User: The target is a cyclic nucleotide-binding domain-containing protein from Methylococcaceae.

Target sequence: MHIDLFKNTDSVETFPAGTAIFSEGEDSDGLMYVLLEGEVEVFVGGKPVNLIGPGEFLGEIGLIDRGPRSATAIATMDSKLAPINEKRFQFLVRQTPNFALAVMRSMAERLRLPRD

Starting nanobody, numbered sequentially: QVQLVESGGGLVQAGGSLRLSCAASGRTDSIKAMGWFRQAQGKEREFVATILARSGRTYYTNSVKGRFTISRDDATNTVYLQMNSLKPEDTAIYYCAARVSSGYGELDDPNSYDYWGQGTQVTVSS

Co-folded model of the target and the binder:
Amino acid sequence: MHIDLFKNTDSVETFPAGTAIFSEGEDSDGLMYVLLEGEVEVFVGGKPVNLIGPGEFLGEIGLIDRGPRSATAIATMDSKLAPINEKRFQFLVRQTPNFALAVMRSMAERLRLPRD
Amino acid sequence: QVQLVESGGGLVQAGGSLRLSCAASGRTDSIKAMGWFRQAQGKEREFVATILARSGRTYYTNSVKGRFTISRDDATNTVYLQMNSLKPEDTAIYYCAARVSSGYGELDDPNSYDYWGQGTQVTVSS
């Protein structure tokens, strides 16, 4: 995904190293995020289970099902993220249909079991 | 497509030091973490240390804390394992591993790593 689409928006949020973007069990507020700069580690039940790099998504389940956060996301270094609510998501799909495919590919990769 | 080549193994007396190197080539921009695992004869491959690609945060198995240091040189795409105060129990084949996948997996789980080097032998004599 071209992260340049998000770098010049007023909504870019900065998370210092060690801070949580969101926490397991927390209300999702209907937001997902794109990591623009930095690195994020994802924890479930206190165990690190995923690493997020620039151009990748996190929190997409919270936007889609509006349930409580299923994981904790922690910035491992100073990081910049773009929050995406439902209206922004629909706008991005309308203007850039490949955005929807990028989100779906990300979800599919996270559901697949490791091979070899 | 990532290739990993280890070097720096050898024979050393107990209390000595070695520095292992792992040079990464190919699509190194996709690497999220690089680490070291080791396998002693007759045992399963066990976690030694890992370093995150962007933050440089480090993780170690308890038996090597304070003796081993993992570090990274971004200019050369090379990860190092400095092994000090070596013990005969450290004798093993040491494997470099790289994680690129976005899937579920703990940093100390060998199944969470997608690419492996050929291994380099470290032998610590008493």

Advisor: All structures and binding effects here are computed estimates, untested by experiment.

User: Rate L52->V, S55->F, R57->K and Y59->W together in the binder's CDR2: helps, hurts, or neutral?

Advisor: Hurts badly, by prediction. Originally, L52 rests against target E39 and L51, S55 hydrogen-bonds to E39 and touches T76 and M77, R57 touches T76, and Y59 hydrogen-bonds to E41. The variant has no reliable placement. Losing the serine and tyrosine hydroxyls beside those glutamates may matter, but no mutation is isolated. The starting design remains the template.

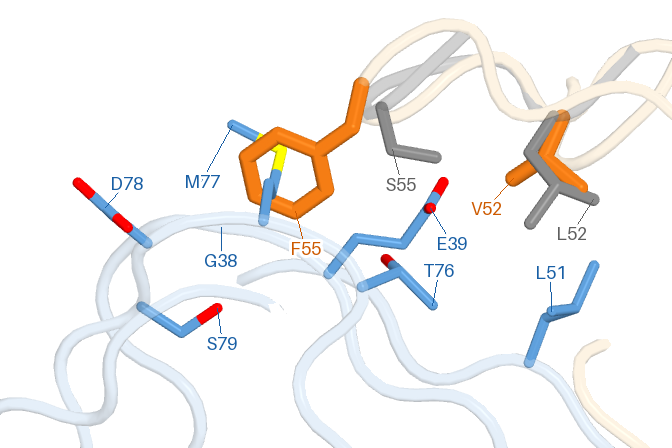
S55->F and L52->V overlaid on the earlier pose near target E39, L51, T76 and M77, with old side chains gray, new ones orange and target residues blue. Here and below, any dashes link polar atoms that lie close in one sampled model; the text follows the consensus of the predictions, so the two can differ.

User: Is binding worse or better with L52->I and E106->P?

Advisor: Much worse, the prediction says, with no dependable pose. Isoleucine branches closer to the backbone than leucine and may fit differently against target E39 and L51. In CDR3, proline replaces a glutamate touching target K47 and constrains the loop. Either could be responsible, and neither is kept.

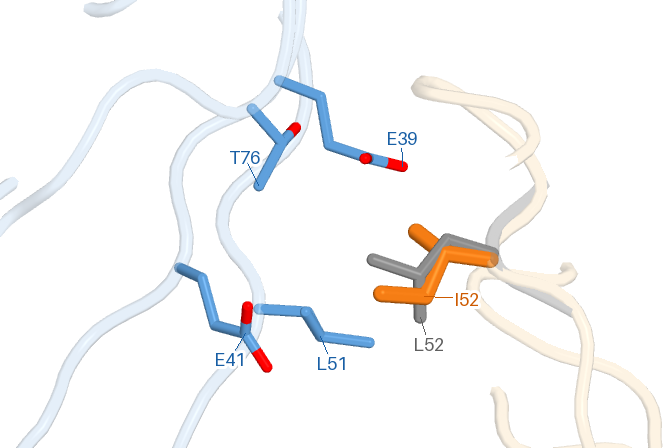
L52->I overlaid on the earlier pose near target E39, E41 and L51.

User: After K32->R, L52->G, E106->Y and L107->R, does the binder bind more or less avidly?

Advisor: Apparently neither; predicted binding is about the same. In CDR1, R32 keeps lysine's salt bridge to target E56 and hydrogen bond to the L51 backbone. G52 loses leucine's contacts, and backbone hydrogen bonds to target E39 and N50 disappear elsewhere. However, Y106 reaches beyond K47 to target V49, L113 and P114, while R107 trades L51 for P48 and a salt bridge with E41. Gains plausibly offset losses, and the template stays.

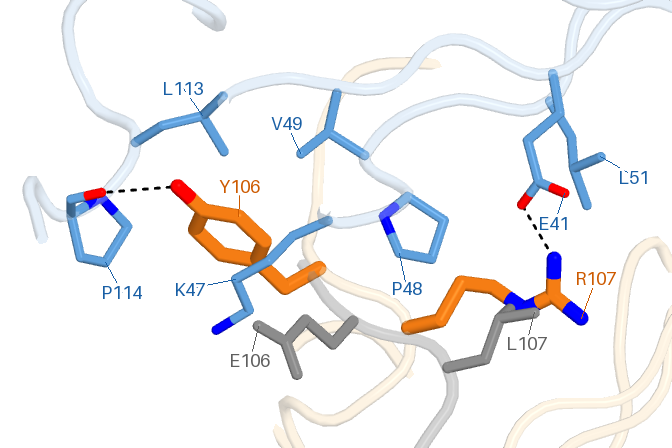
E106->Y and L107->R near target E41, K47, P48, V49 and P114.

User: Identify the impact of L52->Y on binding strength.

Advisor: Predicted binding strength increases. Tyrosine keeps leucine's contacts with target E39 and L51, extends to T76 and E41, and hydrogen-bonds to E41. Binder R57 also gains a salt bridge with E41, though S55 loses its backbone hydrogen bond to E39. A ring tipped with a hydroxyl seems well suited to this mix of nonpolar and acidic surface. This variant becomes the template.

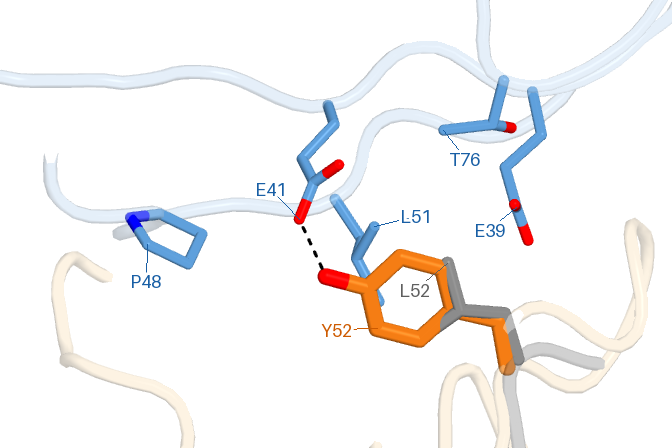
L52->Y near target E39, E41, L51 and T76.

User: Tell me what G105->I and N111->Y in CDR3 do to affinity.

Advisor: They lower the predicted affinity. I105 keeps glycine's backbone hydrogen bond with target V49 and adds contact with V49 and N50, but Y111 loses asparagine's contact with target P114. The backbone hydrogen bond to N50 shifts from binder S102 to G103, and Y52 leaves target T76. These shifts may outweigh the added packing, and both mutations are dropped.

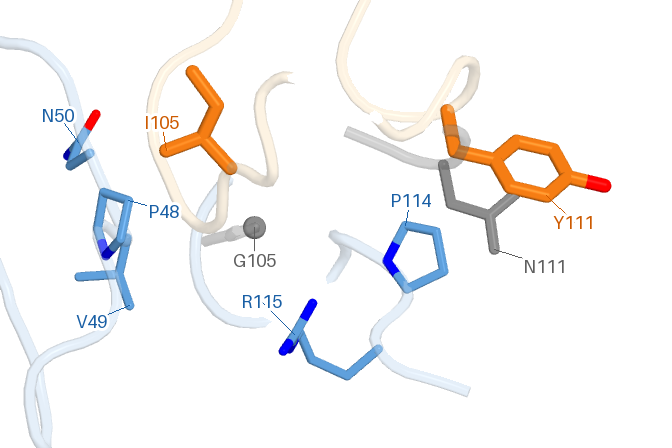
G105->I and N111->Y near target V49, N50 and P114.

User: Does G105->N alone make this a better binder?

Advisor: No, a worse one by prediction. Glycine's backbone hydrogen bond with target V49 disappears, and asparagine lies against P114 instead. Binder Y104 picks up target V44, but the loop's separation from the V49 backbone probably costs more. The template keeps G105.

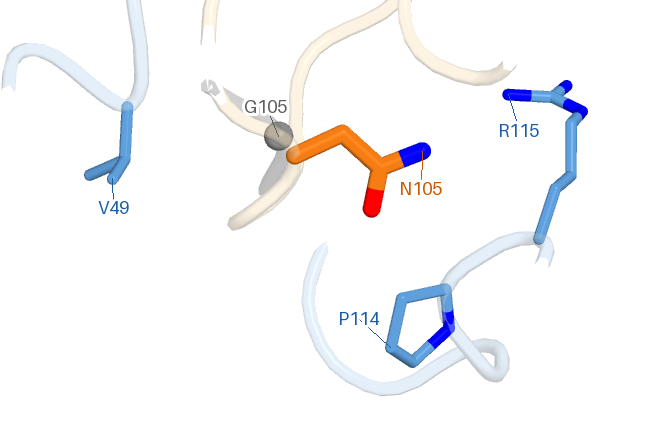
G105->N near target V49 and P114.

User: Rate S102->K in CDR3: helps, hurts, or neutral?

Advisor: Neutral, as modelled. The backbone hydrogen bond to target N50 survives. Serine's hydrogen bond to target E56 gives way to lysine lying against E56 and E109. The charge looks suitable, but no salt bridge forms, so this may be an even trade. The template is unchanged.

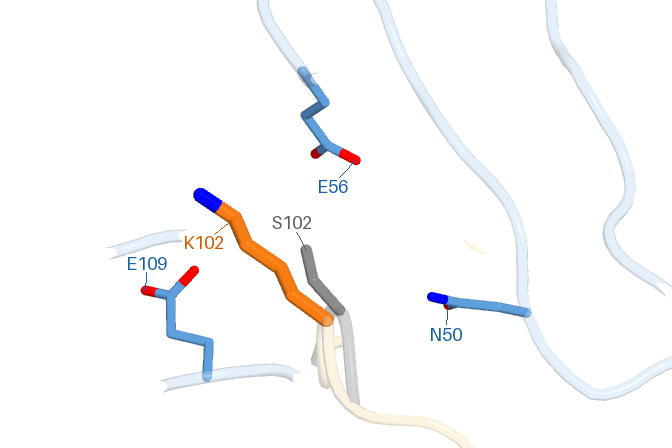
S102->K near target N50, E56 and E109.

User: Is binding worse or better with S102->K, Y104->R, G105->N and L107->P together?

Advisor: Better, in the prediction. N105 now forms backbone hydrogen bonds with both target V49 and N50, and rests against N50 and L51. K102 lies against target E56 and E109, giving up serine's hydrogen bonds. R104 touches target L113 where tyrosine touched V49 and R110, and P107 keeps leucine's contact with P48.

Since G105->N alone is unfavorable, its neighbors seem to matter. Proline may shape the loop for pairing with the target strand, though that is not isolated. All four mutations enter the template.

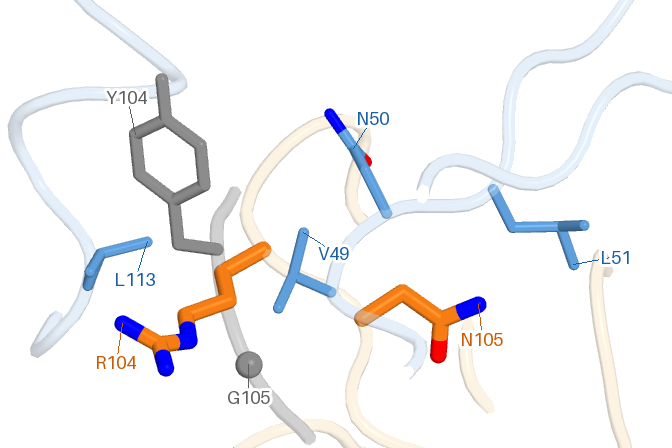
G105->N and Y104->R near target V49, N50, L51 and L113, with the old binder overlaid on the new pose.

User: After E106->T and N111->T, does the binder bind more or less avidly?

Advisor: Apparently neither; modelled binding hardly moves. Binder E106 has a salt bridge with target K47, whereas threonine only grazes K47 and P48. Neither residue at binder position 111 makes lasting contact here. The salt bridge thus seems dispensable, perhaps because water competes for those charges. The template retains E106 and N111.

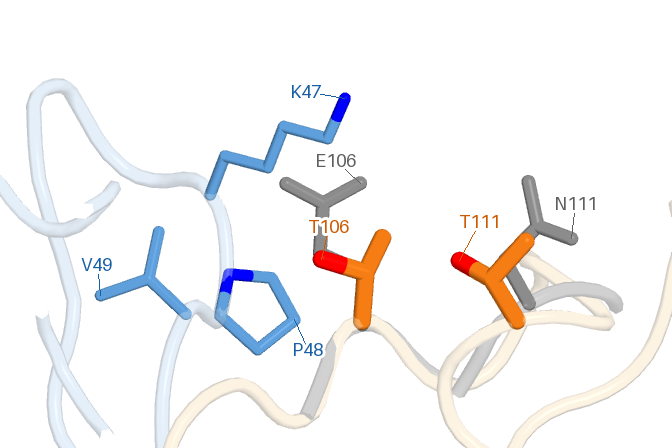
E106->T and N111->T near target K47, P48 and V49.

User: Identify the impact of Y52->N and N105->S on binding strength.

Advisor: Predicted binding strength decreases sharply, and the complex has no trustworthy arrangement. Both side chains shrink. Asparagine probably cannot span target E39, E41 and L51 as tyrosine does, and serine offers less surface to N50 and L51. Their shares of the loss are unknown, and the template stands.

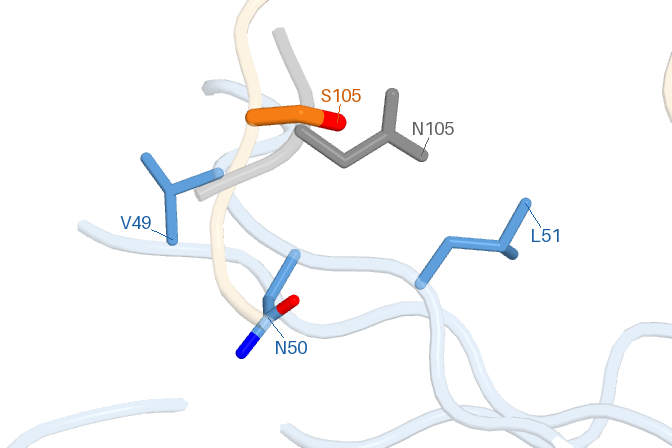
N105->S overlaid on the earlier pose near target V49, N50 and L51.

User: Tell me what K32->H and N105->Y do to affinity.

Advisor: They raise the predicted affinity. H32 only brushes target L51, giving up lysine's hydrogen bond to that backbone and its salt bridge with E56. Y105 keeps asparagine's backbone pairing with target V49 and N50 and its contact with N50 and L51. Binder R104 gains contact with target R110, while K102 leaves E109. The ring may cover the strand better, but the contacts do not clearly explain the gain. Both mutations join the template.

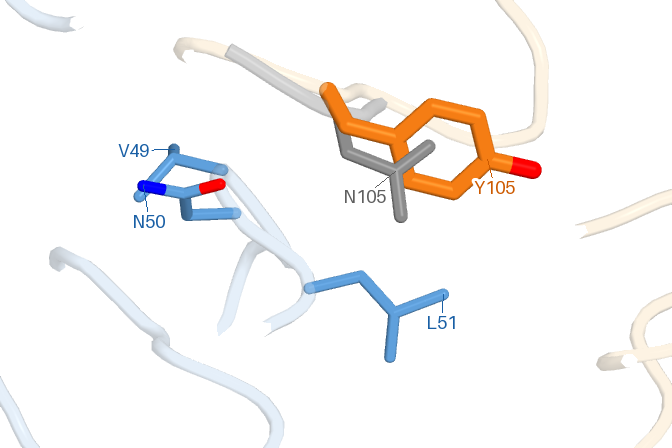
N105->Y near target V49, N50 and L51.

User: Do R54->K and D108->I make this a better binder?

Advisor: No, a far worse one by prediction, with no credible docking. In CDR2, R54 lies against target E39 and P54; lysine keeps its charge but lacks its flat guanidinium group. In CDR3, D108 only skims target K47, so isoleucine might act through loop shape. The cause is unresolved, and neither is adopted.

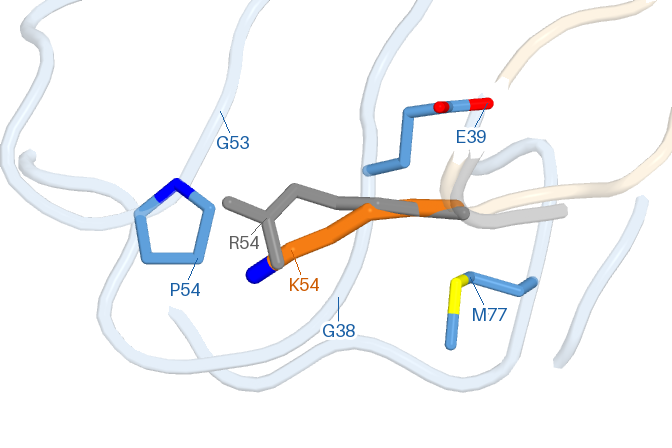
R54->K overlaid on the earlier pose near target E39 and P54.

User: Rate R57->Y, G103->K, E106->L and N111->E: helps, hurts, or neutral?

Advisor: Hurts greatly, as computed, leaving the pose uncertain. The mutations remove the charges behind R57's salt bridge with target E41 and E106's with K47, and add a charge where N111 touches target P114. Lysine may also crowd the spot where G103 sits near target N50, E109 and R110. The earlier tolerance of T106 suggests that losing the K47 bridge is not the whole explanation. The template stays.

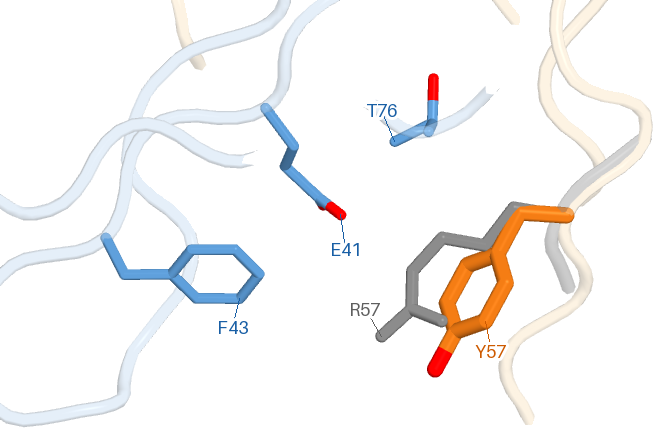
R57->Y overlaid on the earlier pose near target E41, F43 and T76.

User: Is binding worse or better with K102->N, R104->H, Y105->P and S112->D?

Advisor: Far worse in the prediction, which finds no convincing binding mode. In the template, K102 touches target E56, R104 touches R110, and S112 has only glancing contact with P114. Y105 pairs with the target's V49 and N50 backbone, and proline lacks the amide hydrogen such pairing can use. That makes it a plausible culprit, though the other mutations could contribute. None is kept.

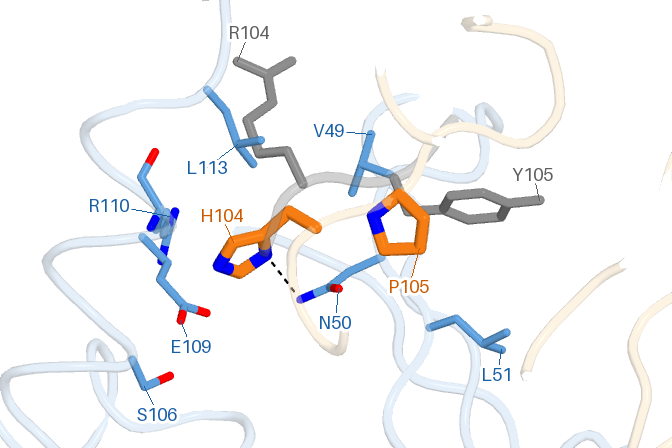
R104->H and Y105->P near target V49, N50, L51 and R110.

User: After Y105->N, does the binder bind more or less avidly?

Advisor: Less avidly, the prediction suggests. Asparagine keeps the backbone pairing with target V49 and N50 and still touches N50 and L51, but binder R104 loses target R110. This isolates a benefit of tyrosine alongside H32, perhaps through fuller packing or by positioning its neighbor. The template keeps Y105.

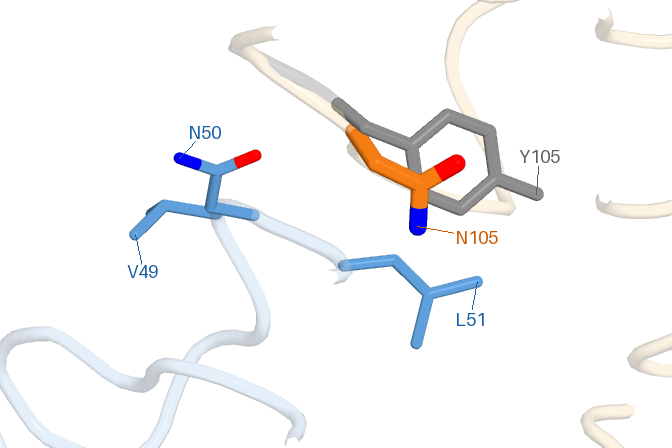
Y105->N near target V49, N50 and L51.

User: Which design is best overall, and what does this target want?

Advisor: The best carries K32->H, L52->Y, S102->K, Y104->R, G105->Y and L107->P. It is predicted to bind far better than the start, with a confidently modelled interface.

Its sequence: QVQLVESGGGLVQAGGSLRLSCAASGRTDSIHAMGWFRQAQGKEREFVATIYARSGRTYYTNSVKGRFTISRDDATNTVYLQMNSLKPEDTAIYYCAARVSKGRYEPDDPNSYDYWGQGTQVTVSS

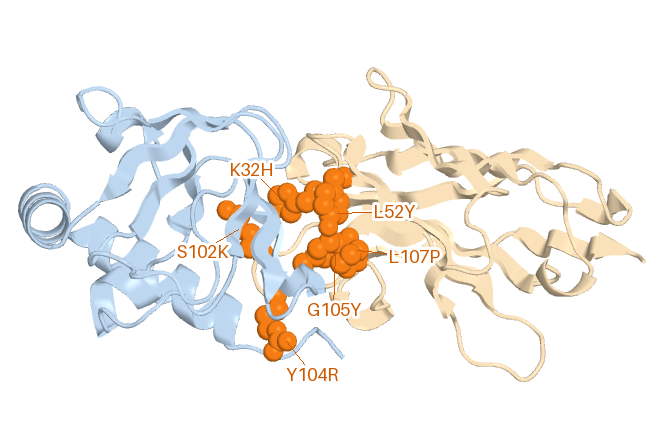
The whole final complex, with the target pale blue, the binder pale orange and side chains that differ from the start as orange spheres.

The predictions favor hydrogen-bond donors and positive charge in CDR2, facing target E39 and E41. Tyrosine at binder position 52 has the most direct support, joined by S55 at E39 and by R57 and Y59 at E41. R54 covers target E39 and P54.

In CDR3, they favor backbone pairing with target V49 and N50, with tyrosine at position 105 covering N50 and L51. Binder K102, R104 and P107 meet target E56, R110 and P48 respectively, but are supported only as part of a combination. Salt bridges from binder positions 32 and 106 appear optional.

The predictions argue against proline at 105 or 106, shrinking positions 52 and 105 together, and replacing several polar CDR2 residues at once, though these warnings all come from combined mutations. Above all, they favor judging CDR3 as a unit, since asparagine at 105 pairs with the target strand among one set of neighbors and misses it among another.